# Reading a Helical Interface: Binder Substitutions Against a Bacterial Four Helix Bundle

## The tyrosine and its surroundings

One tyrosine stands out on this site, because it is the only aromatic residue the target offers there. Around it lie nonpolar side chains, a proline and several charged residues, so a binder has to satisfy greasy and charged neighbors at once. The target is a four helix bundle protein from bacteria, and the binder is a 93-residue minibinder.

Target sequence: MADFKKLLVWQKAHALALETHRVATGIRGGEYLSLRSQLIRAAMSIPANIVEGRSQESRREFARYLRIAVNSASELEYHLITARDIGVLSQADSLALLGKLIEVRKMLHGLLNYARGPSSPGEPATPPTNPPGP

Starting binder sequence: MKEAFEILENEEKVEELIEKHGAESKIELLYHLSNKYGIGQKALAPFAGAEDISEGLEEAKEYYEENKDKFSEEVKEQKEELIALAEILEKFE

In silico complex, binder last:
Amino acid sequence: MADFKKLLVWQKAHALALETHRVATGIRGGEYLSLRSQLIRAAMSIPANIVEGRSQESRREFARYLRIAVNSASELEYHLITARDIGVLSQADSLALLGKLIEVRKMLHGLLNYARGPSSPGEPATPPTNPPGP
Amino acid sequence: MKEAFEILENEEKVEELIEKHGAESKIELLYHLSNKYGIGQKALAPFAGAEDISEGLEEAKEYYEENKDKFSEEVKEQKEELIALAEILEKFE
């Protein structure tokens, strides 16, 4: 029986969602209720779609839910940048949450490519490299 | 690979590394070592969605065997390196 709590990608996405909730509750003012709610909704959507995708029987269906999770990560990024730029989220908080989001997004993209397989476009054979300096 | 493999020869060192790096599982440790030493990062994906390192390893090996003709030599080497590291971690209880 699958236990989503054992999945590293879920654990990281869950931690991001909890941290986003903690930070979002610090946003004060009735005019910001919608932003606060959208931050939390986008953040919670990521681990929820990982759980839903994990319960699927096929790699194709798993990939579909992982794409939804990736879309939610992009939505969360937008809301974090917005909250920072209008001044209700500190630069430090926004950078910390964006860093965690980047980690989760990397895991999601890797897992999405794995679920689709190399016969799908997306598994690079030889990605471009930037050579290290001398 | 060298330092990571040498460290993993000892069960006490594996447990110490889990505590030292705040890792809660062998999969989290695998991710940490892969990132720290640049070992096979392109092969990590099956482990992110696995319940334990044995499941991740089975899936990584299956994926590799099913698709290796489609990988570059660099990608094959990276996947083989990570599989080897995961096999070492799997042996440590």

The tyrosine is the target's Tyr114. In the starting model, the binder's Pro46 and Tyr63 rest against it, and Tyr63 also reaches the target's Pro118, as do Asn67, Lys70 and Phe71. Binder helix 3 brings Ile27, Glu28 and Tyr31 to the target's Leu8. In the loop that follows helix 4, the binder's Glu51 meets the target's Ala2, Asp3, Lys6 and Arg54.

All structures and all effects on binding described here are computed by a prediction model; none is measured at the bench. Each trial alters the parent, meaning the best design so far, and a variant becomes the new parent only if it is superior by the score. Before reading on from each set of substitutions, try to guess the result.

## Acidic residues facing Lys12 and Arg54

Trial 1 combines p.Glu28Ile, p.Glu51Leu and p.Glu66Gln, and the set is predicted to impair binding severely. In the parent, the binder's Glu28 touches the target's Leu8 and forms a salt bridge with Lys12. Glu51 forms another with the target's Arg54 and hydrogen-bonds to the backbone of Asp3, while Glu66 has no steady contact. The model finds no trustworthy placement for the variant. Leucine at 51 cannot supply the lost charge or hydrogen bond, a likely part of the problem, though the three effects cannot be separated. The parent stays.

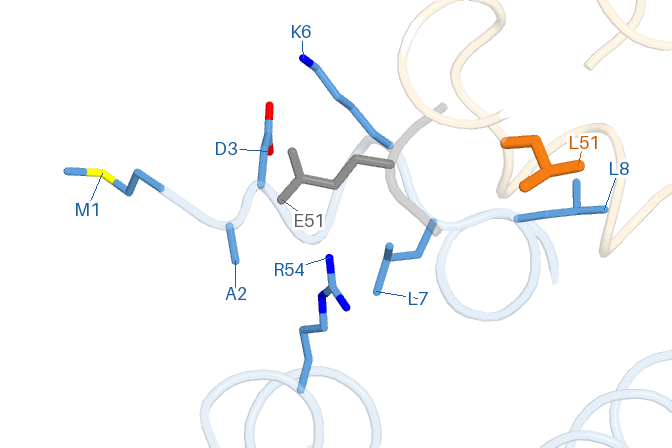
Close-up of p.Glu51Leu laid onto the earlier design's pose, with the old side chain gray, the new one orange, and the target's Met1, Ala2, Asp3, Lys6, Leu7, Leu8 and Arg54 blue. Here and below, any dashes link polar atoms that lie close in one sampled model; the text counts only contacts that most of the models share.

Trial 2 pairs p.Glu55Tyr with p.Glu62Asn, and the result is inferior by the score. The binder's Glu55, on helix 5, begins with a salt bridge to the target's Arg54; Glu62 touches nothing steadily. No reliable pose emerges for the variant, so its new contacts cannot be read. Tyrosine is much bulkier than glutamate as well as uncharged, and that size may be what fits poorly. The parent is kept.

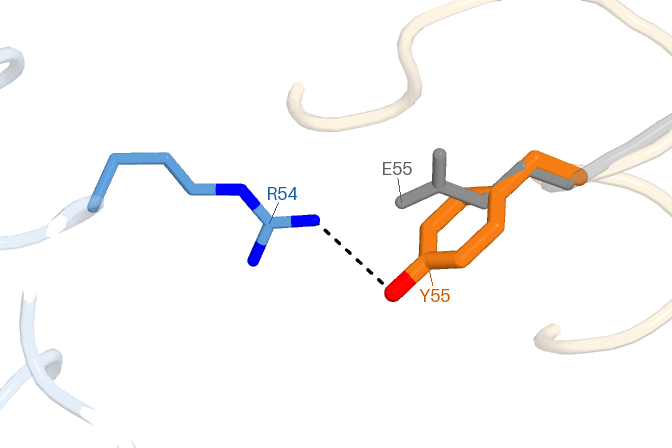
Close-up of p.Glu55Tyr beside the target's Arg54.

## Around Leu8 and Met107

Trial 3 makes a single substitution on helix 4, p.Ala48Leu, which is predicted to improve binding. The backbone hydrogen bonds between this binder position and the target's Leu8 and Val9 survive. The new side chain adds contact with the target's Met107, and the binder's Tyr31 gains a hydrogen bond to Glu103. A larger nonpolar side chain beside methionine plausibly accounts for the gain. This variant becomes the parent.

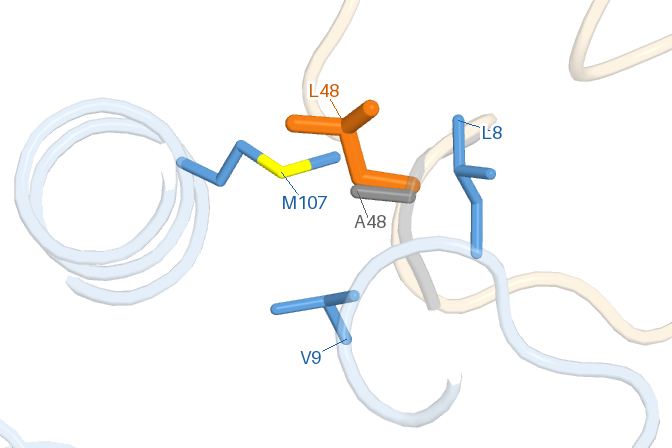
Close-up of p.Ala48Leu with the target's Leu8, Val9 and Met107.

Trial 4 joins p.Glu28Asn and p.Tyr63Arg, a pair that is strongly inferior by the score. The binder's Asn28 gives up contact with the target's Leu8 for a hydrogen bond to Gln11. Arg63 still lies against the target's Tyr114 and hydrogen-bonds to its backbone, but no longer meets Pro118. Elsewhere, the binder's Tyr31 picks up Lys12 and Glu51 loses its packing against Asp3. Replacing an aromatic ring with a charged chain may suit the proline poorly, but the pair hides each share. The parent is unchanged.

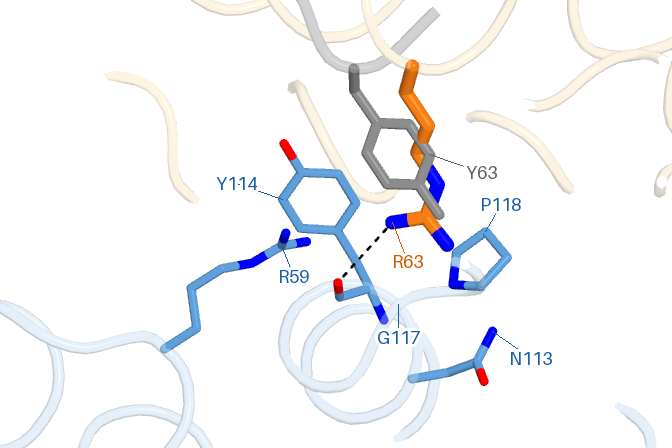
Close-up of p.Tyr63Arg with the target's Arg59, Asn113, Tyr114, Gly117 and Pro118.

Trial 5 returns to helix 3 with p.Glu28Ser, alongside p.Glu62Asp, and the score is essentially level with the parent's. The binder's Ser28 merely grazes the target's Leu8, where Glu28 made firmer contact, while Tyr31 gains contact with Lys12. Position 62 remains without a steady partner. The small serine therefore appears tolerable at 28, at least in this pair. The parent stays in place.

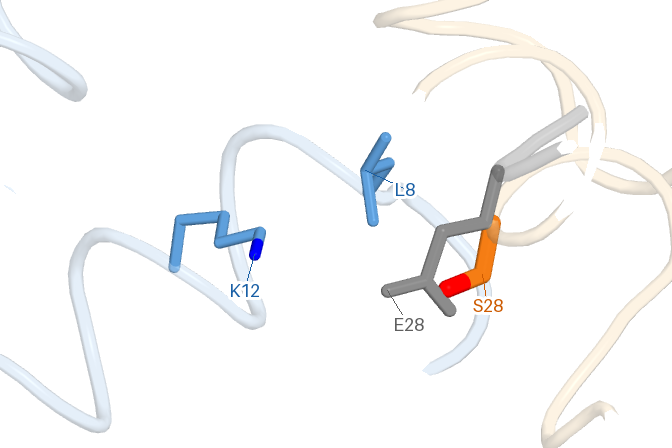
Close-up of p.Glu28Ser with the target's Leu8 and Lys12.

Trial 6 tests p.Ala50Met, p.Glu51Met and p.Glu59Gln together, and binding is predicted to suffer badly. In the parent, the binder's Ala50 brushes the target's Lys6 and Leu7. Glu51 contacts Ala2, Asp3 and Lys6 and hydrogen-bonds to Asp3's backbone, while Glu59 hydrogen-bonds to Tyr114. None of the replacements can be placed with confidence. Uncharged methionine is a poor stand-in for Glu51, a reasonable suspicion that the set cannot prove. The parent carries on.

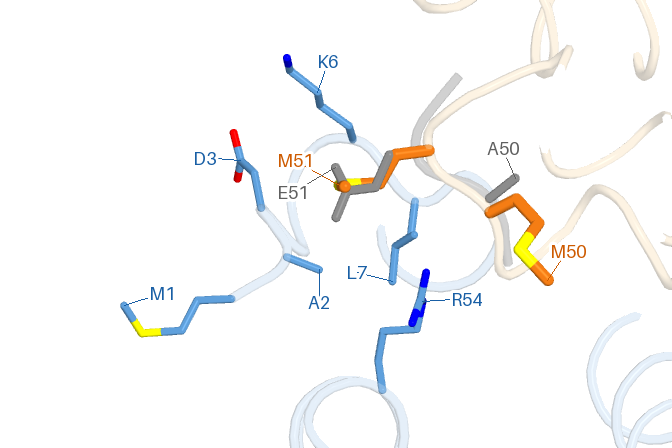
Close-up of p.Glu51Met and p.Ala50Met with the target's Met1, Ala2, Asp3, Lys6, Leu7 and Arg54.

## From Pro118 to Lys12

Trial 7 is the lone substitution p.Asn67Tyr on helix 5, and by the score it is on a par with the parent. Both the old asparagine and the new tyrosine lie against the target's Pro118. An aromatic ring generally suits a proline, but here the contact already exists, which may be why little changes. The parent is retained.

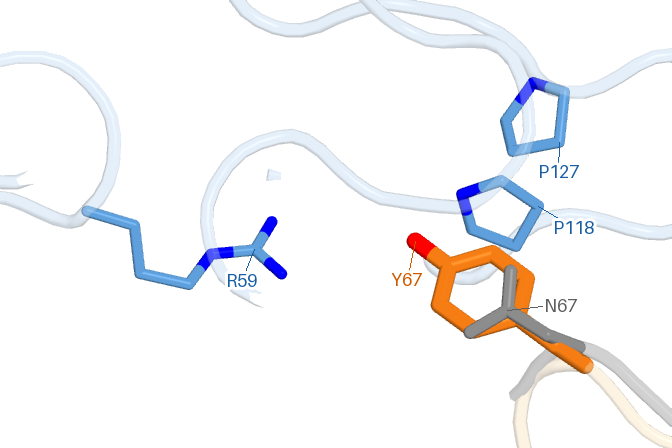
Close-up of p.Asn67Tyr, with the old binder laid onto the new pose and the target's Arg59, Pro118 and Pro127 drawn.

Trial 8 moves away from the interface with p.Ile18Lys on helix 2 and p.Lys26Leu on helix 3, and the pair is superior by the score. Neither binder residue has a steady target contact before or after. The contacts therefore offer no explanation, and the two substitutions cannot be told apart. Both enter the new parent.

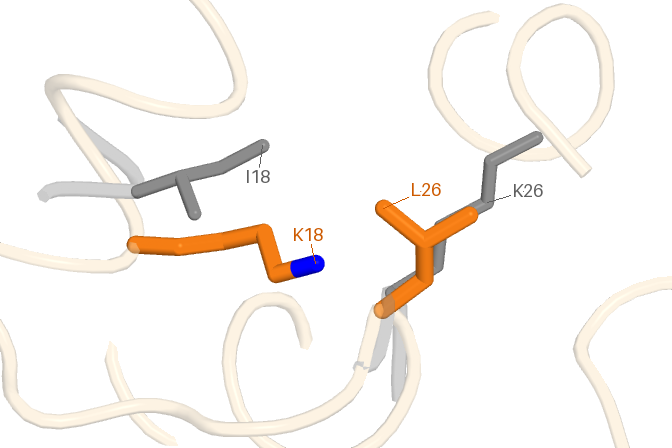
Close-up of p.Ile18Lys and p.Lys26Leu, with no target residue near enough to be drawn.

Trial 9 substitutes p.His32Tyr on helix 3 and leaves predicted binding about where it was. The binder's His32 only brushes the target's Lys12, whereas Tyr32 hydrogen-bonds to it. Meanwhile, the binder's Glu51 loses its contact with Ala2. One polar contact gained and another contact lost may roughly cancel. The parent does not change.

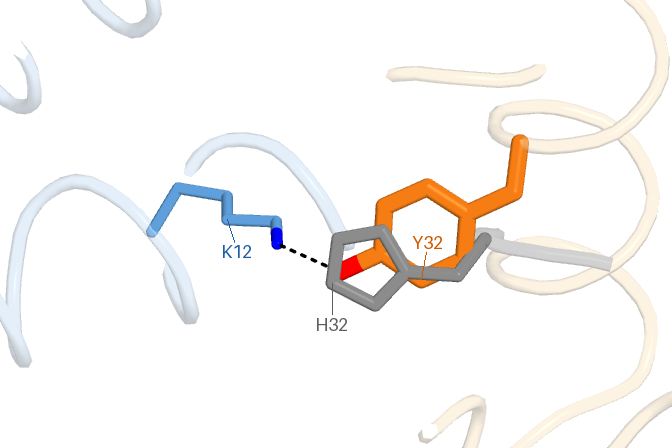
Close-up of p.His32Tyr with the target's Lys12.

## Tyr31 and helix 4

Trial 10 combines p.Tyr31Ala with p.Pro46Leu, and the variant is far inferior by the score. The parent's Tyr31 touches the target's Leu8, Glu103 and Met107 and hydrogen-bonds to Glu103; its Pro46 rests on Tyr114. With both replaced, the model offers no dependable pose. Alanine is too small to recover tyrosine's contacts and has no hydroxyl, so its part in the loss is probably substantial, though unproven. The parent remains.

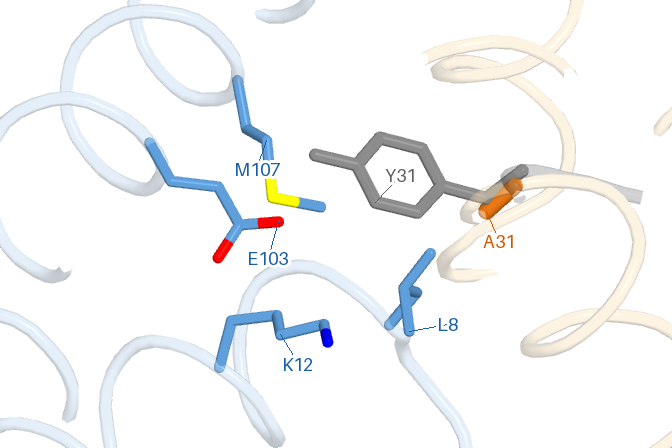
Close-up of p.Tyr31Ala laid onto the earlier design's pose, with the target's Leu8, Lys12, Glu103 and Met107.

Trial 11 places three substitutions on helix 4, p.Gln41Asn, p.Pro46Asp and p.Leu48Ile, and they are together predicted to impair binding greatly. Before the change, the binder's Gln41 contacts the target's Lys106, Pro46 meets Tyr114, and Leu48 covers Met107 while its backbone bonds to Leu8 and Val9. Afterward, no pose is reliable. Aspartate swaps a nonpolar surface for a charge beside Tyr114, a plausible liability, but the trial isolates none of the three. The parent stands.

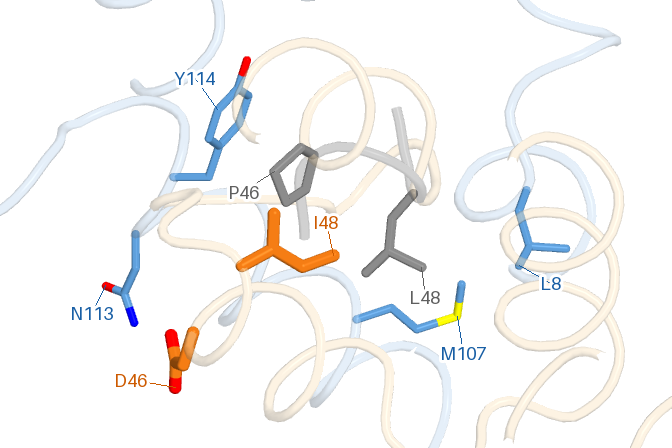
Close-up of p.Leu48Ile and p.Pro46Asp laid onto the earlier design's pose, with the target's Leu8, Met107, Asn113 and Tyr114.

Trial 12 brings together p.Leu48Glu, p.Ala50Val and p.Glu51Leu, and by the score the result is much inferior. The parent's Leu48 sits against the target's Met107, Ala50 grazes Lys6 and Leu7, and Glu51 bridges to Arg54 and hydrogen-bonds to Asp3's backbone. The model cannot place the variant convincingly. The set puts a charge where a nonpolar side chain was and removes one where a salt bridge was, a mismatch that may explain much of the loss. The parent is kept.

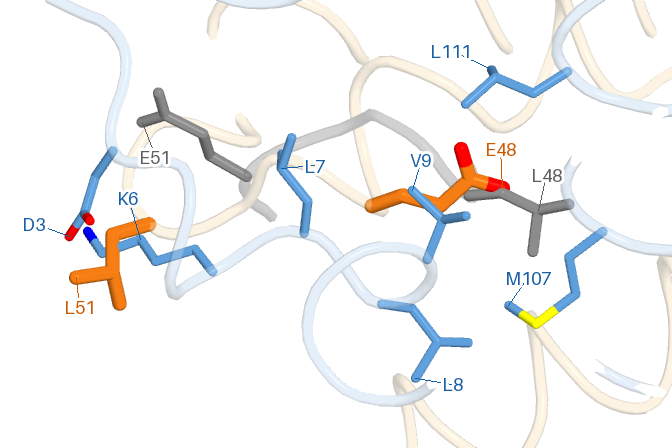
Close-up of p.Glu51Leu and p.Leu48Glu laid onto the earlier design's pose, with the target's Asp3, Lys6, Leu7, Leu8, Val9, Met107 and Leu111.

Trial 13 changes one helix 4 residue, p.Lys42Asp, with no appreciable effect on the score. The binder's Lys42 has no steady target contact, and Asp42 does no more than graze the target's Asn113. Even a reversal of charge seems to matter little where contact is so slight. The parent continues.

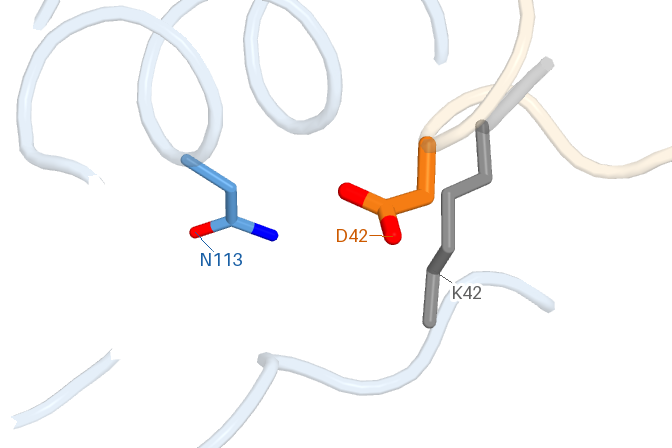
Close-up of p.Lys42Asp with the target's Asn113.

Trial 14 unites p.Gln41Leu, p.Lys42Asp and p.Asn67Tyr, and the combination is predicted to improve binding. The binder's Leu41 still contacts the target's Lys106, Tyr67 still lies on Pro118, and Asp42 has no steady partner. The additions come from unchanged residues: Leu48 reaches the target's Leu111, and Tyr63 reaches Gly117. Since p.Lys42Asp and p.Asn67Tyr are each neutral alone, p.Gln41Leu may matter most, but p.Asn67Tyr was tested in an earlier parent and the three may act jointly. All three are carried forward.

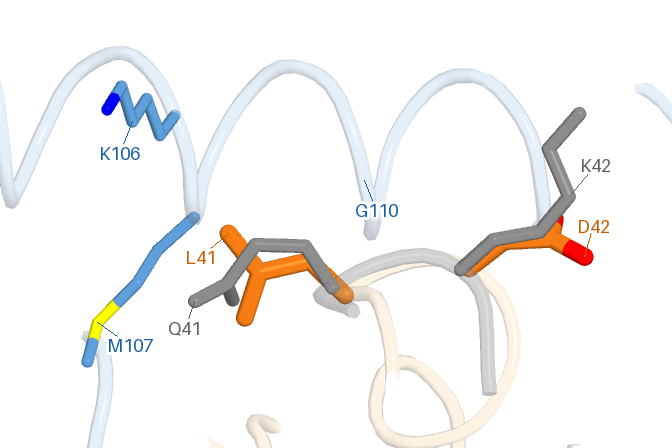
Close-up of p.Gln41Leu and p.Lys42Asp with the target's Lys106, Met107 and Gly110.

## The loop, helix 5 and Pro118

Trial 15 applies p.Glu51Asp, p.Glu55Asp and p.Phe71Tyr, and the score falls far below the parent's. The binder's Asp51 keeps Lys6 and the salt bridge to the target's Arg54, but loses Ala2, Asp3 and the hydrogen bond to Asp3's backbone. Asp55 no longer bridges to Arg54. Residue 71 shifts from grazing Pro118 to grazing Pro128, which the binder's Val75 also contacts. Ala45 loses Gly110, and Leu48 loses its backbone bonding with Leu8. Aspartate keeps glutamate's charge but is shorter, which may explain the lost reach. The parent stays.

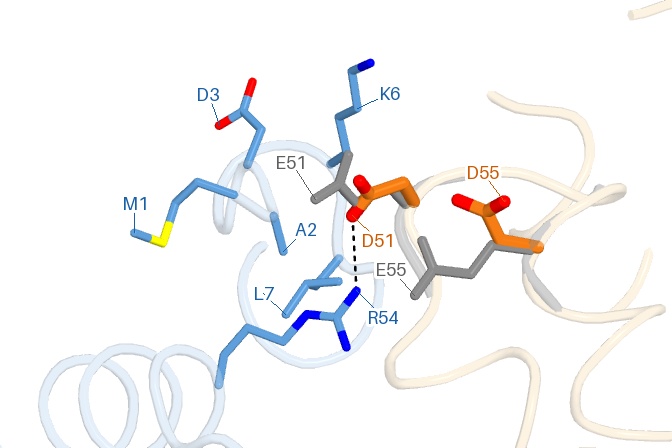
Close-up of p.Glu51Asp and p.Glu55Asp with the target's Met1, Ala2, Asp3, Lys6, Leu7 and Arg54.

Trial 16 assembles p.Tyr31His, p.Ala50Val and p.Tyr67Leu, which together are heavily inferior by the score. The parent's Tyr31 touches the target's Leu8, Glu103 and Met107 and hydrogen-bonds to Glu103, Ala50 skims Lys6 and Leu7, and Tyr67 covers Pro118. No believable pose is found for the variant. Histidine is aromatic but smaller and more polar than tyrosine, so it may fill this spot less well; the other two changes could contribute. The parent is unaltered.

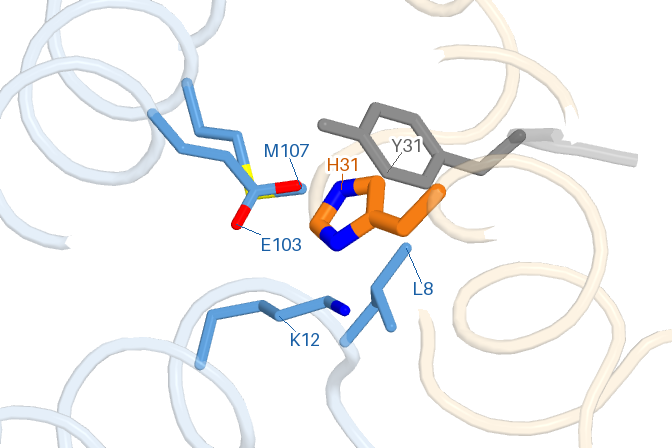
Close-up of p.Tyr31His laid onto the earlier design's pose, with the target's Leu8, Lys12, Glu103 and Met107.

Trial 17 isolates p.Tyr67Trp, and this single substitution is predicted to impair binding. The binder's Trp67 keeps the target's Pro118 and even adds Gly117, yet Leu48 loses Leu111. The larger ring may gain locally at the expense of the fit elsewhere. The parent is retained.

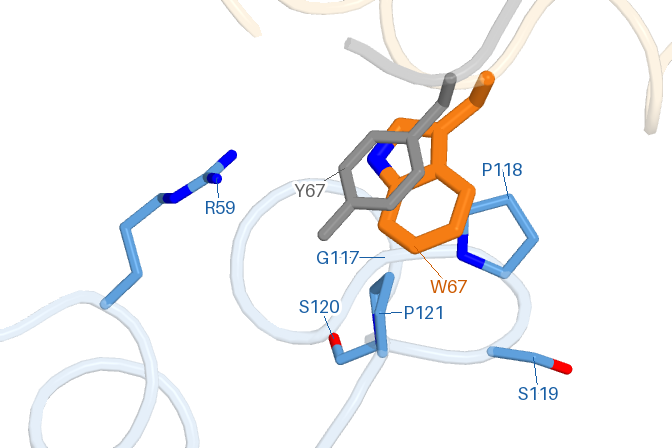
Close-up of p.Tyr67Trp with the target's Arg59, Gly117, Pro118, Ser119, Ser120 and Pro121.

Trial 18 couples p.Ala45Ser with p.Tyr63Gly, and predicted binding deteriorates sharply. The parent's Ala45 touches the target's Gly110 and Tyr114, while Tyr63 spans Arg59, Tyr114, Gly117 and Pro118. In the variant the whole pose shifts: Ser45 hydrogen-bonds to the backbone of Leu8, and Gly63 only skims that residue. The binder also loses Leu48's backbone bonding with Leu8 and Glu66's salt bridge with Arg59. Glycine has no side chain to replace the tyrosine, probably a major loss, though serine's share is unknown. The parent holds.

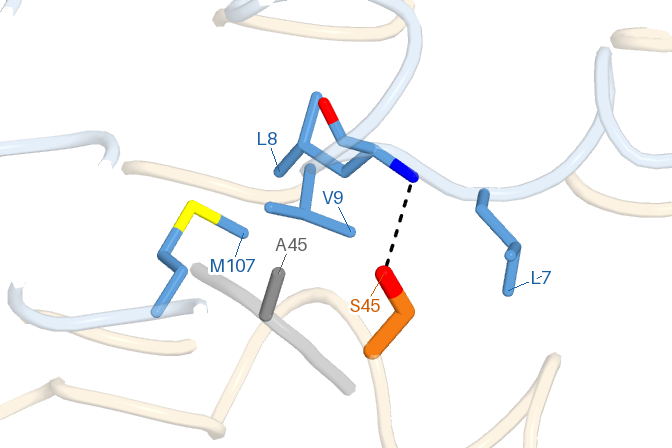
Close-up of p.Ala45Ser, with the old binder laid onto the new pose and the target's Leu7, Leu8, Val9 and Met107 drawn.

Trial 19 matches p.Glu55Ser with p.Lys70Arg, and the two designs are practically equal by the score. The binder's Ser55 loses the salt bridge to the target's Arg54, while Arg70 keeps Lys70's contact with Pro118. Ala45 also loses Gly110. Arginine preserves the positive charge of lysine, which fits the unchanged contact at 70. The parent is not replaced.

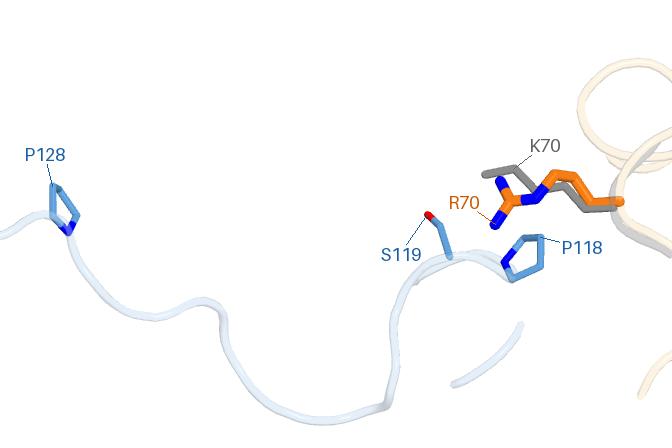
Close-up of p.Lys70Arg with the target's Pro118, Ser119 and Pro128.

## The assembled interface

The overall best is the variant from trial 14, which carries p.Ile18Lys, p.Lys26Leu, p.Gln41Leu, p.Lys42Asp, p.Ala48Leu and p.Asn67Tyr. It is predicted to bind far better than the starting design, with a confidently modelled interface.

Final binder sequence: MKEAFEILENEEKVEELKEKHGAESLIELLYHLSNKYGIGLDALAPFLGAEDISEGLEEAKEYYEEYKDKFSEEVKEQKEELIALAEILEKFE

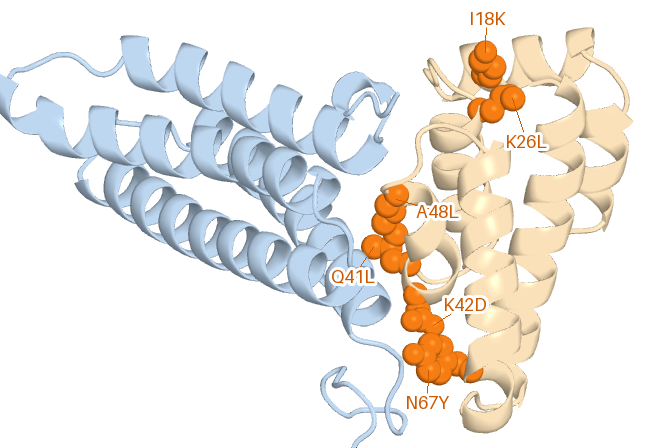
The whole final complex, with the target pale blue, the binder pale orange, and the side chains that differ from the start shown as orange spheres.

## What this target wants from a binder

The predictions favor a nonpolar core on helix 4. Leucine at binder position 48, facing the target's Met107, has the clearest support, since it improves the score alone. Isoleucine and glutamate there appear only in losing sets. Leucine at 41 belongs to a winning set but is never tested alone. Proline at 46 and alanine at 45 sit by Tyr114, and every set that replaces either one loses.

Aromatic side chains are favored at two further places. Tyr31 serves the target's Leu8, Met107 and Glu103, and Tyr63 serves Tyr114 and Pro118. Every set that changes either is far inferior, though always with a companion substitution. At 67, tyrosine and asparagine score alike when compared directly, while tryptophan is worse, so more bulk is not automatically better.

In the loop, keep glutamate at 51 for the target's Arg54 and the backbone of Asp3. Leucine, methionine and even aspartate occur only in strongly losing sets, again never alone. Small Ala50 is also the cautious choice, since methionine and valine share that record.

Other positions look more forgiving. Serine is tolerated at 28 and at 55 in the pairs tested, so those salt bridges seem less critical, but this is no license for any residue there. Finally, p.Ile18Lys and p.Lys26Leu improve the score as a pair without touching the target, a reminder that contacts alone do not account for every prediction.